# Designing a nanobody against a HIRAN domain-containing protein

Target, a HIRAN domain-containing protein (possibly one domain of it): MSQMRTYIVGSVHHKGAREAIADLRTDEVLTLRREPHNQYDRNAVAVYDACGQMLGYIPRQDAPAVAKVLDLKLPAVAKCRAKGTTSVEINWETKQYEQQP

Starting nanobody: QVQLQESGGGSVQAGGSLRLSCVASGSILRILVMDWYRQAPGKQRELVAGIFARGRTMYGDFVKGRFTISRDNAKNTVYLQMDSLKPEDTAVYYCAAIALDSRLLQVTYWGHGTQVTVSS

A model of the two together, with the target as the first chain:
């Protein structure tokens, strides 16, 4: 298992996001949705809470790594690291490299 | 693990309606959200609508109340009701599911797509 610590940005642009973040519990599972055609960032990864509330995005400096995980279809999980914060821990399955054609 | 099958596409005149269906099968107990995307020739794939396991829905800005996503949990089926169709809605519509596997890790599954054609 590989791990990254990151956070959620842009929550101010999403109605209800600040309130939803304040209600997050430690280790609450978050949903990642890939947006490969986002006009501002081709690596964009959107973050939602368990109720479907849009919370924001993975920051541009971390987005390429997370996007690669999702684009390679590697199983991954994102969790709130600390109650009421934008802090996120992402874990993903790491397999031995297979020679690709 | 999760297989998705779309149906309900076809041709319709502008102003008409279509209802798309997406049936999920396989290891469906841990689906977090089911989405409809569309992709028109020469354009980027875009989110049309999504419905989370707890019932919250969301729509792309272009929908403007013309489409409604819904779910029948007993049939593991998600629907997209499309009303007031415009030629601009012509695209292949794809069903997608974001689900957790047995290790509670997120995986995204895609259907094969269904063609919607709206003529003037």
């Amino acid at each position: 298992m590989s791990q990254m610590r990151t956070y959620i940005v842009g929550s101010v642009h999403h109605k209800g996001a600040r309130e939803a973040i304040a209600d997050l519990r430690t280790d609450e599972v978050l949903t990642l949705r890939r947006e490969p055609h986002n006009q501002y960032d081709r690596n964009a990864v959107a973050v939602y809470d368990a109720c479907g509330q849009m919370l924001g995005y993975i920051p541009r400096q971390d987005a390429p790594a997370v996007a690669k995980v999702l684009d390679l279809k590697l199983p991954a999980v994102a969790k709130c690291r600390a109650k009421g914060t934008t802090s996120v821990e992402i874990n993903w399955e790491t397999k031995q490299y297979e020679q690709q054609p | 693990q999760v297989q998705l099958q779309e149906s309900g596409g076809g041709s319709v005149q502008a102003g008409g309606s279509l209802r798309l269906s997406c049936v999920a099968s396989g290891s469906i107990l841990r689906i977090l959200v089911m989405d409809w995307y569309r992709q028109a020739p020469g354009k980027q794939r875009e989110l049309v609508a999504g419905i989370f396991a707890r019932g919250r829905t969301m729509y792309g800005d272009f929908v403007k109340g013309r489409f409604t996503i819904s779910r029948d949990n007993a049939k593991n089926t998600v629907y997209l009701q499309m009303d007031s169709l415009k030629p601009e809605d012509t695209a292949v519509y794809y069903c997608a599911a974001i689900a957790l596997d047995s290790r509670l890790l997120q995986v995204t599954y895609w259907g094969h797509g269904t063609q919607v054609t709206v003529s003037s």

The site includes target strand residues T31, L32, R33, Y48, A76 and V77, and loop residues such as V29, H37, C51, G52, Q53, P75 and E93. Numbering runs sequentially along each chain, without an antibody scheme. All structures and outcomes here come from a predictive model, so real binding could differ.

## Round 1

Problem: Binder L32 in CDR1 grazes target T31, and R54 in CDR2 rests on target C51. What do L32R and R54K do?

Solution: The pair is computed to be strongly favorable and becomes the running best. R32 hydrogen bonds to the target's V29 backbone and lies against V29 and A50, while binder L100 also gains V29. K54 keeps C51. Arginine's reach and polar tip may explain the gain, though the changes are not separated.

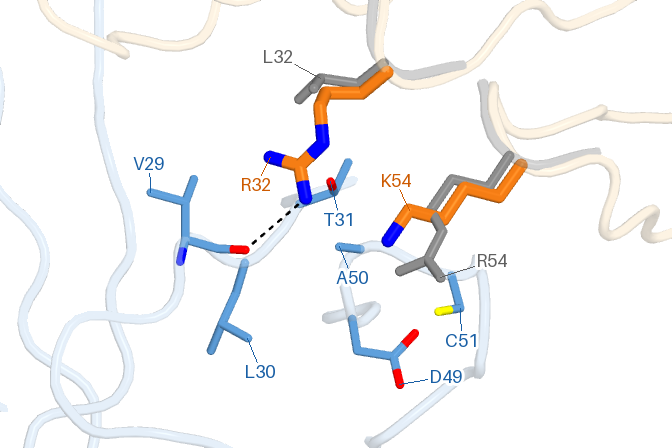
L32R and R54K near target V29, T31, A50 and C51, with old side chains gray, new ones orange and target residues blue. In every panel, a dashed line is a polar contact in that particular model; the text goes by what most predictions agree on, which may be fewer bonds.

## Round 2

Problem: Binder D35 forms a salt bridge with target R33. Q106 in CDR3 hydrogen bonds to the target backbone at L32 and A76. How do D35S and Q106N fare?

Solution: This variant is far less likely to bind, by the model, which cannot place it reliably. Serine lacks the charge and asparagine has less reach than glutamine; either could matter.

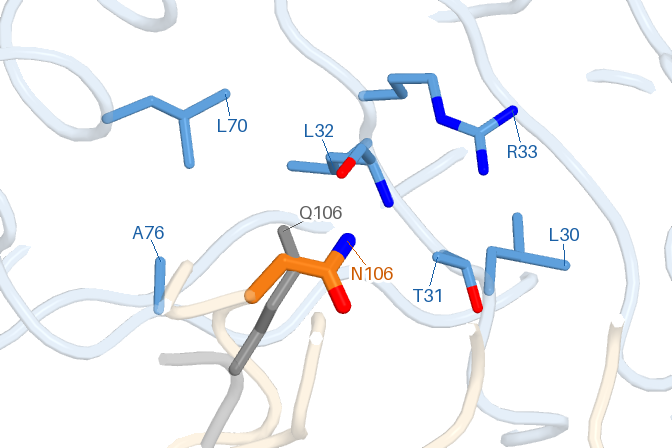
Q106N, overlaid on the earlier pose, near target L32 and A76.

## Round 3

Problem: In CDR3, R103 pairs with target E93, and L105 nestles among target M1, P75, A76, V77 and E93. What follows from R103Y and L105I?

Solution: The result is computed to be unfavorable. Y103 finds no lasting partner, I105 retains only P75 and A76, and binder R56 stops packing against target Q53. Both lost charge pairing and thinner packing may contribute.

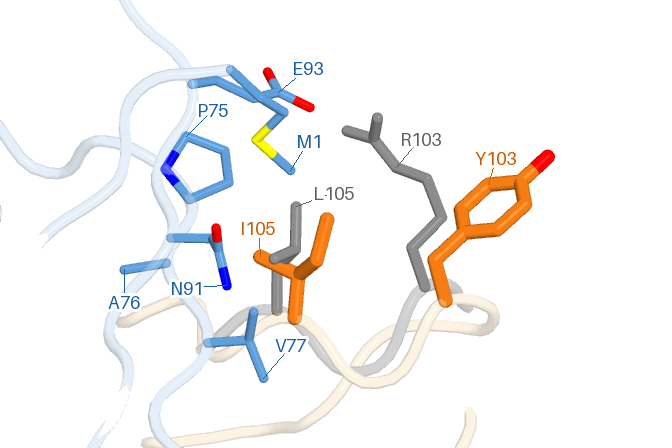
L105I and R103Y near target M1, P75, V77 and E93.

## Round 4

Problem: Binder I28 has no consistent target contact, while R32 bonds to the target's V29 backbone. What about I28A with R32L?

Solution: By the model, binding becomes less likely. A28 stays out of contact, the restored leucine only brushes target T31, and binder Q106 loses its packing against target L32. This supports a role for arginine at 32, although I28A could also affect the loop.

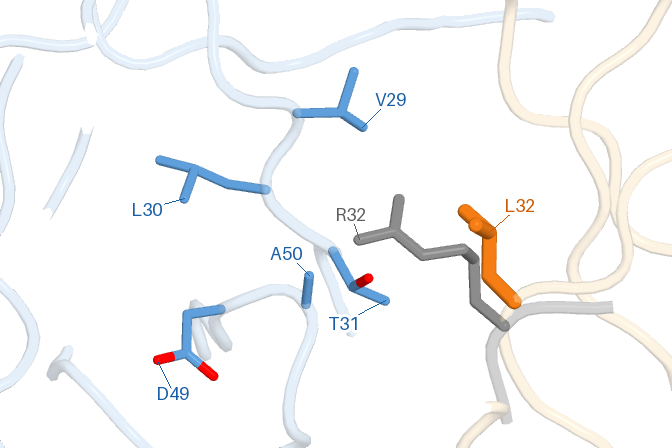
R32L near target V29, T31 and A50.

## Round 5

Problem: F52 in CDR2 lies against target T31, Y48, C51 and G52. What is the effect of F52V?

Solution: The change is computed to be highly unfavorable, leaving no dependable pose. Valine is probably too small to cover the surface that the flat ring spans.

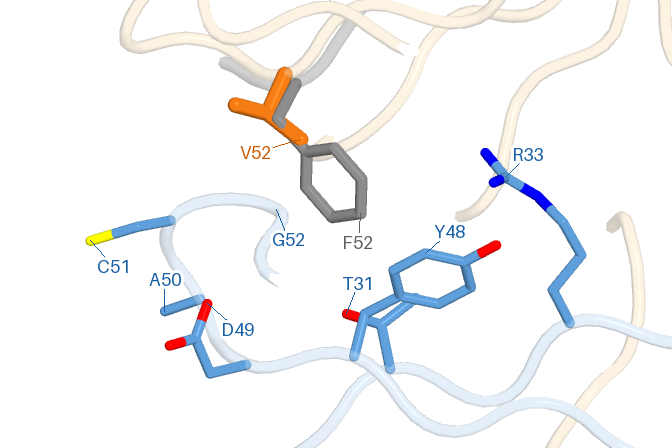
F52V, overlaid on the earlier pose, near target T31, Y48, C51 and G52.

## Round 6

Problem: R56 in CDR2 packs along target G52 and Q53, hydrogen bonding to Q53 and the G52 backbone. How does R56W compare?

Solution: The model makes it much less likely to bind and settles on no clear pose. A rigid, bulky ring probably cannot follow this loop as flexible arginine does.

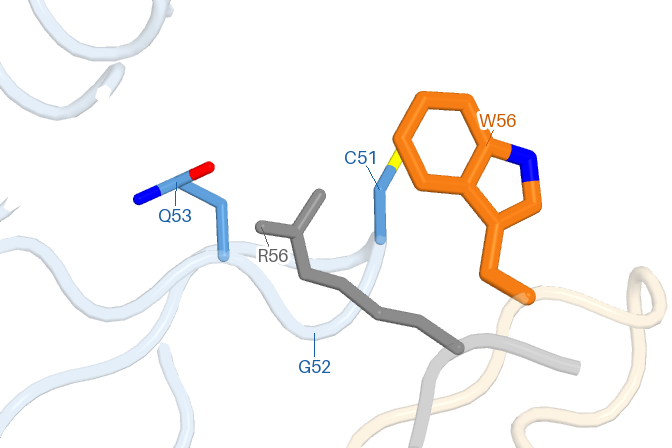
R56W near target C51, G52 and Q53.

## Round 7

Problem: Binder D35 and R103 form salt bridges with target R33 and E93, respectively. What happens with D35P and R103H?

Solution: Together they are computed to be very unfavorable, and the docking is uncertain. Proline has no charge and may distort the backbone, while histidine is shorter than arginine and mostly neutral, so both bridges are plausibly lost.

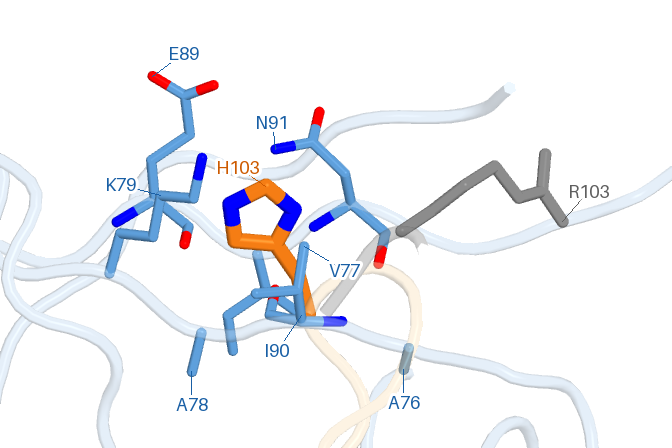
R103H, overlaid on the earlier pose, near target V77, K79 and N91.

## Round 8

Problem: In CDR3, I98 touches target T31 and V107 touches target P75. What do I98K and V107I bring?

Solution: They give a design less likely to bind, by the model. I107 keeps P75, but K98 puts a positive charge near target R33, suggesting repulsion. Binder R32, L100 and L105 also lose contact with target A50, V29 and E93, respectively.

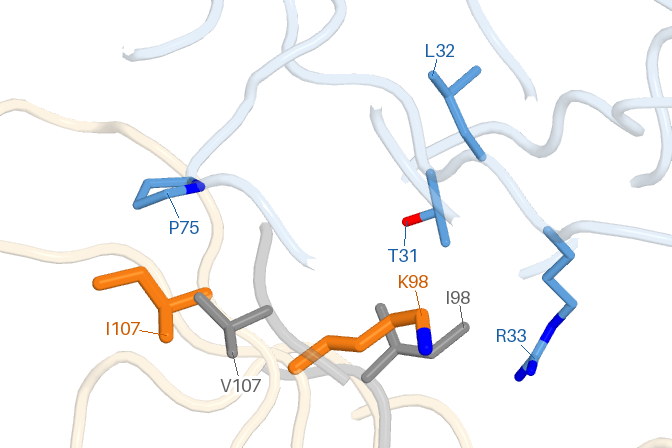
I98K and V107I near target T31, R33 and P75.

## Round 9

Problem: Binder R56 follows target G52 and Q53, and M58 lies against target R33 and Y48. How do R56Y and M58W turn out?

Solution: The computed effect is sharply unfavorable. Y56 keeps the Q53 hydrogen bond but not the one to G52, and W58 only skims target R34 and Y48. The binder shifts, losing R32's bond to target V29 and bringing R103 near the like charge of target K79. The two rings may be too bulky for the earlier fit.

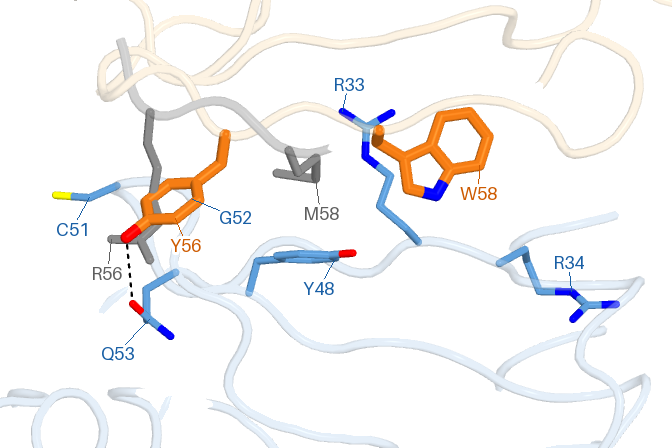
R56Y and M58W near target R33, Y48, G52 and Q53.

## Round 10

Problem: Binder L105 reaches target M1, P75, A76, V77 and E93. What does L105V do alone?

Solution: Binding is less likely, by the model. V105 keeps only P75 and A76, and binder V107 loses P75. Isoleucine kept the same two partners, suggesting that side chains branching next to the backbone fill this spot less well than leucine.

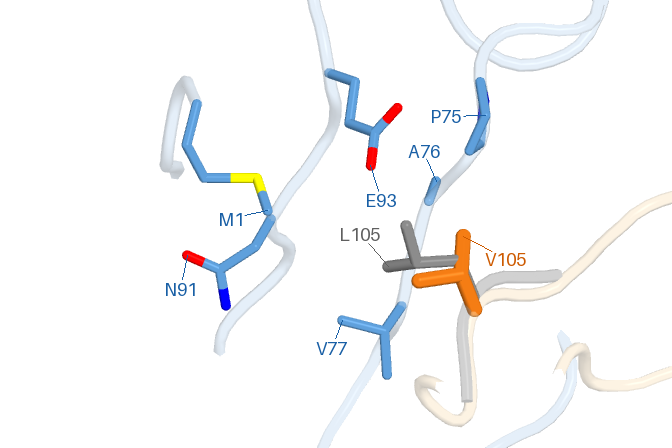
L105V near target M1, P75, A76, V77 and E93.

## Round 11

Problem: D101 in CDR3 grazes target P75, and R103 pairs with target E93. What comes of D101N with R103Y?

Solution: This combination is computed to be unfavorable. N101 remains marginal, and Y103 again holds no stable contact. The missing salt bridge, shared with round 3, is the likelier cause.

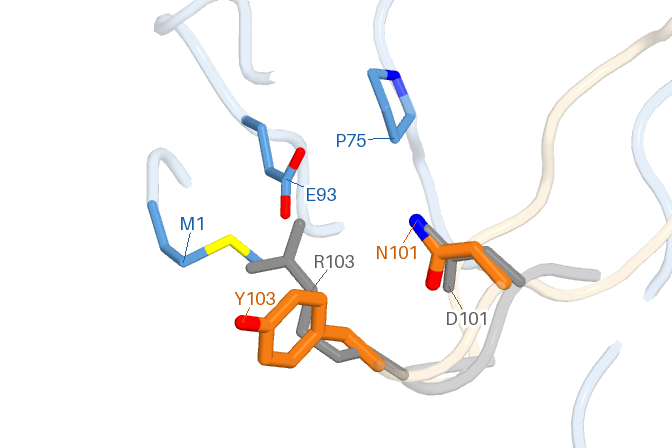
R103Y and D101N near target M1, P75 and E93.

## Round 12

Problem: Binder D35 pairs with target R33. What is the effect of D35N alone?

Solution: The nanobody becomes far less likely to bind, by the model, and has no reliable pose. Asparagine nearly matches aspartate in shape, so the negative charge appears to be what counts.

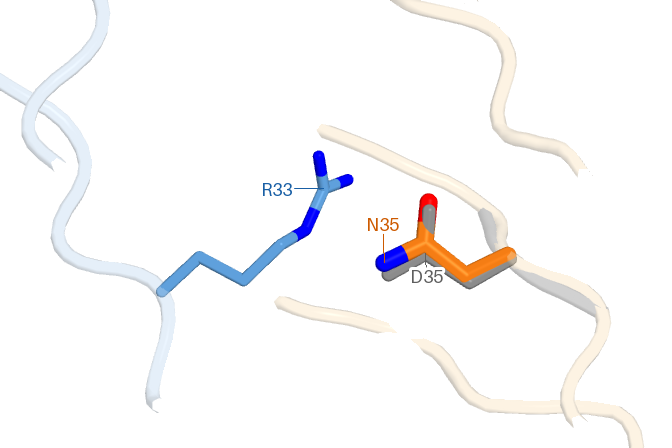
D35N, overlaid on the earlier pose, near target R33.

## Round 13

Problem: L104 in CDR3 lightly brushes target V29, A76 and V77. How does L104G fare?

Solution: It is computed to be strongly favorable and becomes the running best. G104 just grazes V77, and binder R32 loses target A50, so contacts do not explain the gain. Glycine may let the loop turn more easily between R103 and L105.

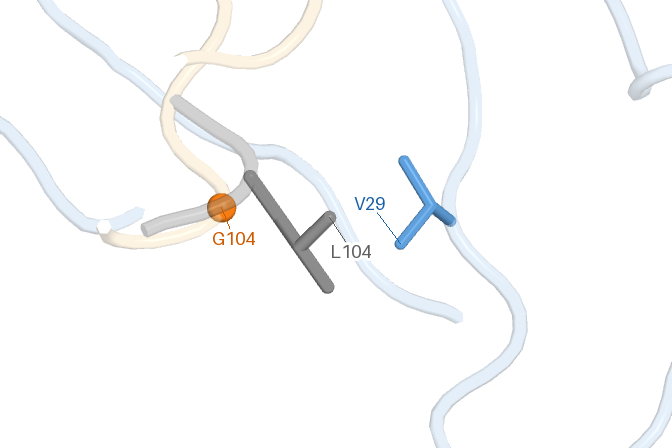
L104G near target V29.

## Round 14

Problem: Binder D35 still pairs with target R33, and D101 sits at the edge of target P75. What do D35N and D101N do together?

Solution: By the model, this design is much less likely to bind, with no trustworthy placement. D35N did the same alone, so losing that charge is probably explanation enough.

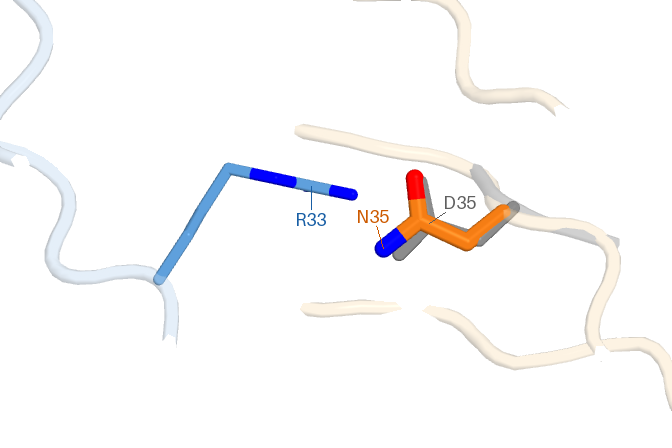
D35N, overlaid on the earlier pose, near target R33.

## Round 15

Problem: Binder L29 in CDR1 has no regular target contact, and D101 hardly meets target P75. What about L29A with D101N?

Solution: The pair is more likely to bind, by the model, and is carried forward as the running best. A29 makes no lasting contact and N101 still only grazes P75. The contacts offer no reason, and neither change can be credited alone.

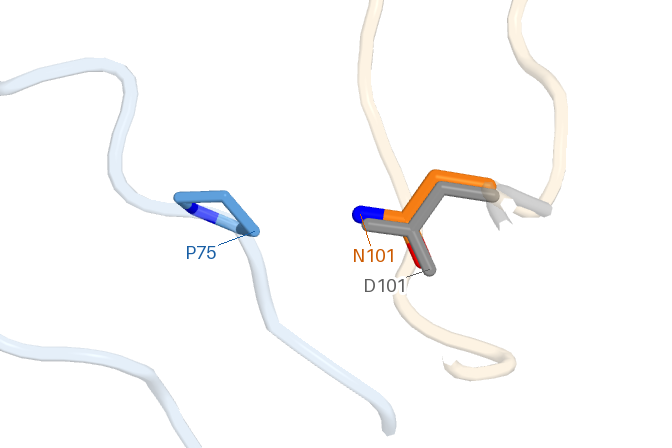
D101N near target P75.

## Round 16

Problem: Binder V33 skims target T31 and R33, while F52 rests on target Y48 and G52. What follows from V33A and F52Y?

Solution: The outcome is computed to be highly unfavorable. A33 only brushes target R33. Y52 hydrogen bonds to target T31 and R33 and packs more widely, but leaves Y48, and framework residues Q44 and R45 lose their hydrogen bonds to target H37. The hydroxyl may pull the interface out of line, or the smaller alanine may remove support.

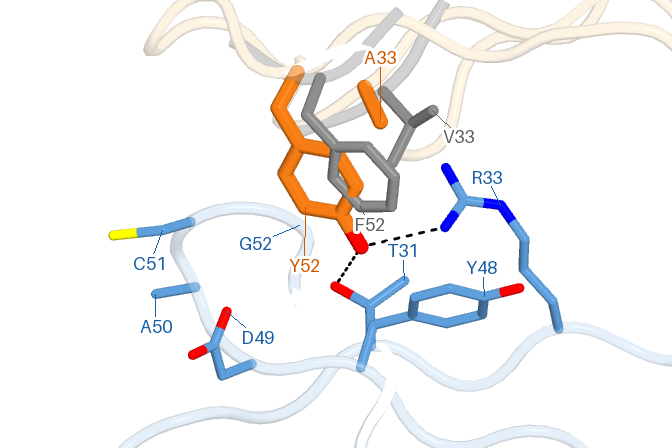
F52Y and V33A near target T31, R33, Y48 and G52.

## Round 17

Problem: Binder D35 pairs with target R33, and Q106 bonds to the target backbone at L32 and A76. How do D35G and Q106A compare?

Solution: Binding is far less likely, by the model, and no firm pose emerges. Both side chains lose their polar groups, but the missing charge at 35 could suffice, so the cost of Q106A is unknown.

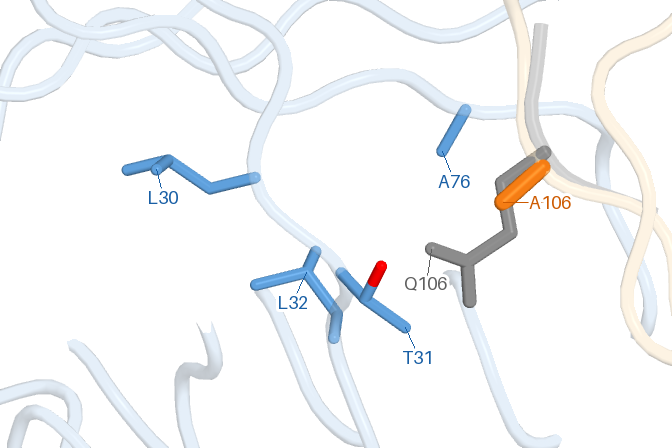
Q106A, overlaid on the earlier pose, near target L32 and A76.

## Round 18

Problem: Binder K54 rests against target C51. What does K54S do?

Solution: The change is computed to be about neutral, and the running best keeps K54. S54 still touches C51 and adds a hydrogen bond to its backbone, while binder R32 regains target A50. Neither length nor charge seems essential here.

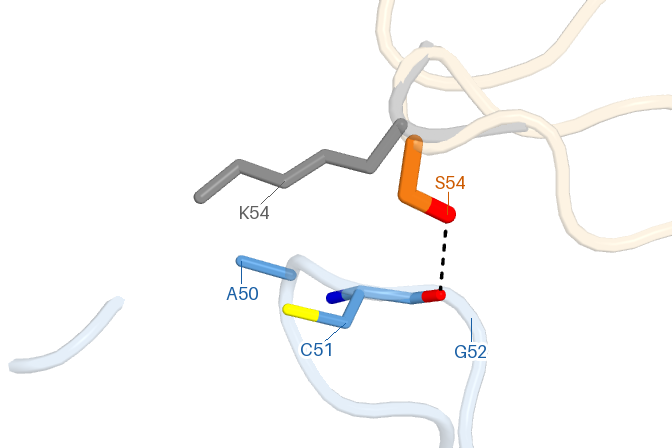
K54S near target A50, C51 and G52.

## The final design

The overall best comes from round 15 and carries L29A, L32R, R54K, D101N and L104G. It has a confidently predicted interface and is far more likely to bind than the start, by the model.

Final nanobody: QVQLQESGGGSVQAGGSLRLSCVASGSIARIRVMDWYRQAPGKQRELVAGIFAKGRTMYGDFVKGRFTISRDNAKNTVYLQMDSLKPEDTAVYYCAAIALNSRGLQVTYWGHGTQVTVSS

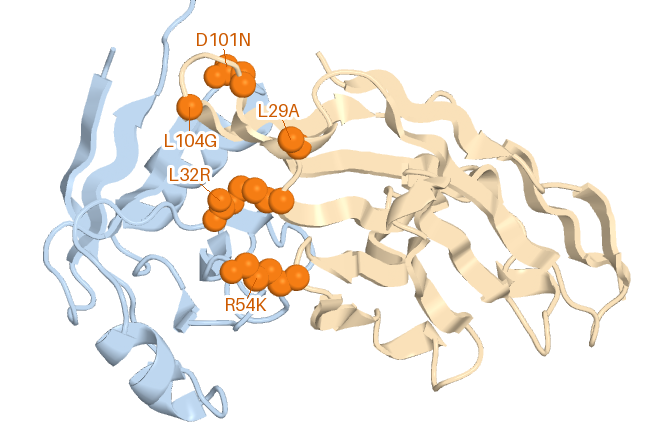
The final complex, with the target pale blue, the binder pale orange and side chains that differ from the start as orange spheres.

## What this target wants

The predictions most clearly favor a negative charge at binder position 35, facing target R33. They also favor phenylalanine at 52 against target Y48 and G52, flexible arginine at 56 along target G52 and Q53, and leucine at 105 among target M1, P75 and V77.

Evidence from paired changes supports arginine at 32 for the target's V29 backbone, arginine at 103 for target E93, and nonpolar M58 and I98 beside target R33. Binder Q106 bonds to the target backbone in the model, but is never tested alone. Glycine is preferred to leucine at 104, and 54 tolerates lysine or serine.

The predictions argue against neutralizing 35, shrinking 52 or 105, putting large rings at 56, and adding positive charge near target R33. Extra contacts alone are a poor guide: Y52 gains them in a design predicted to be much worse, while G104 sheds them in one predicted to be much better.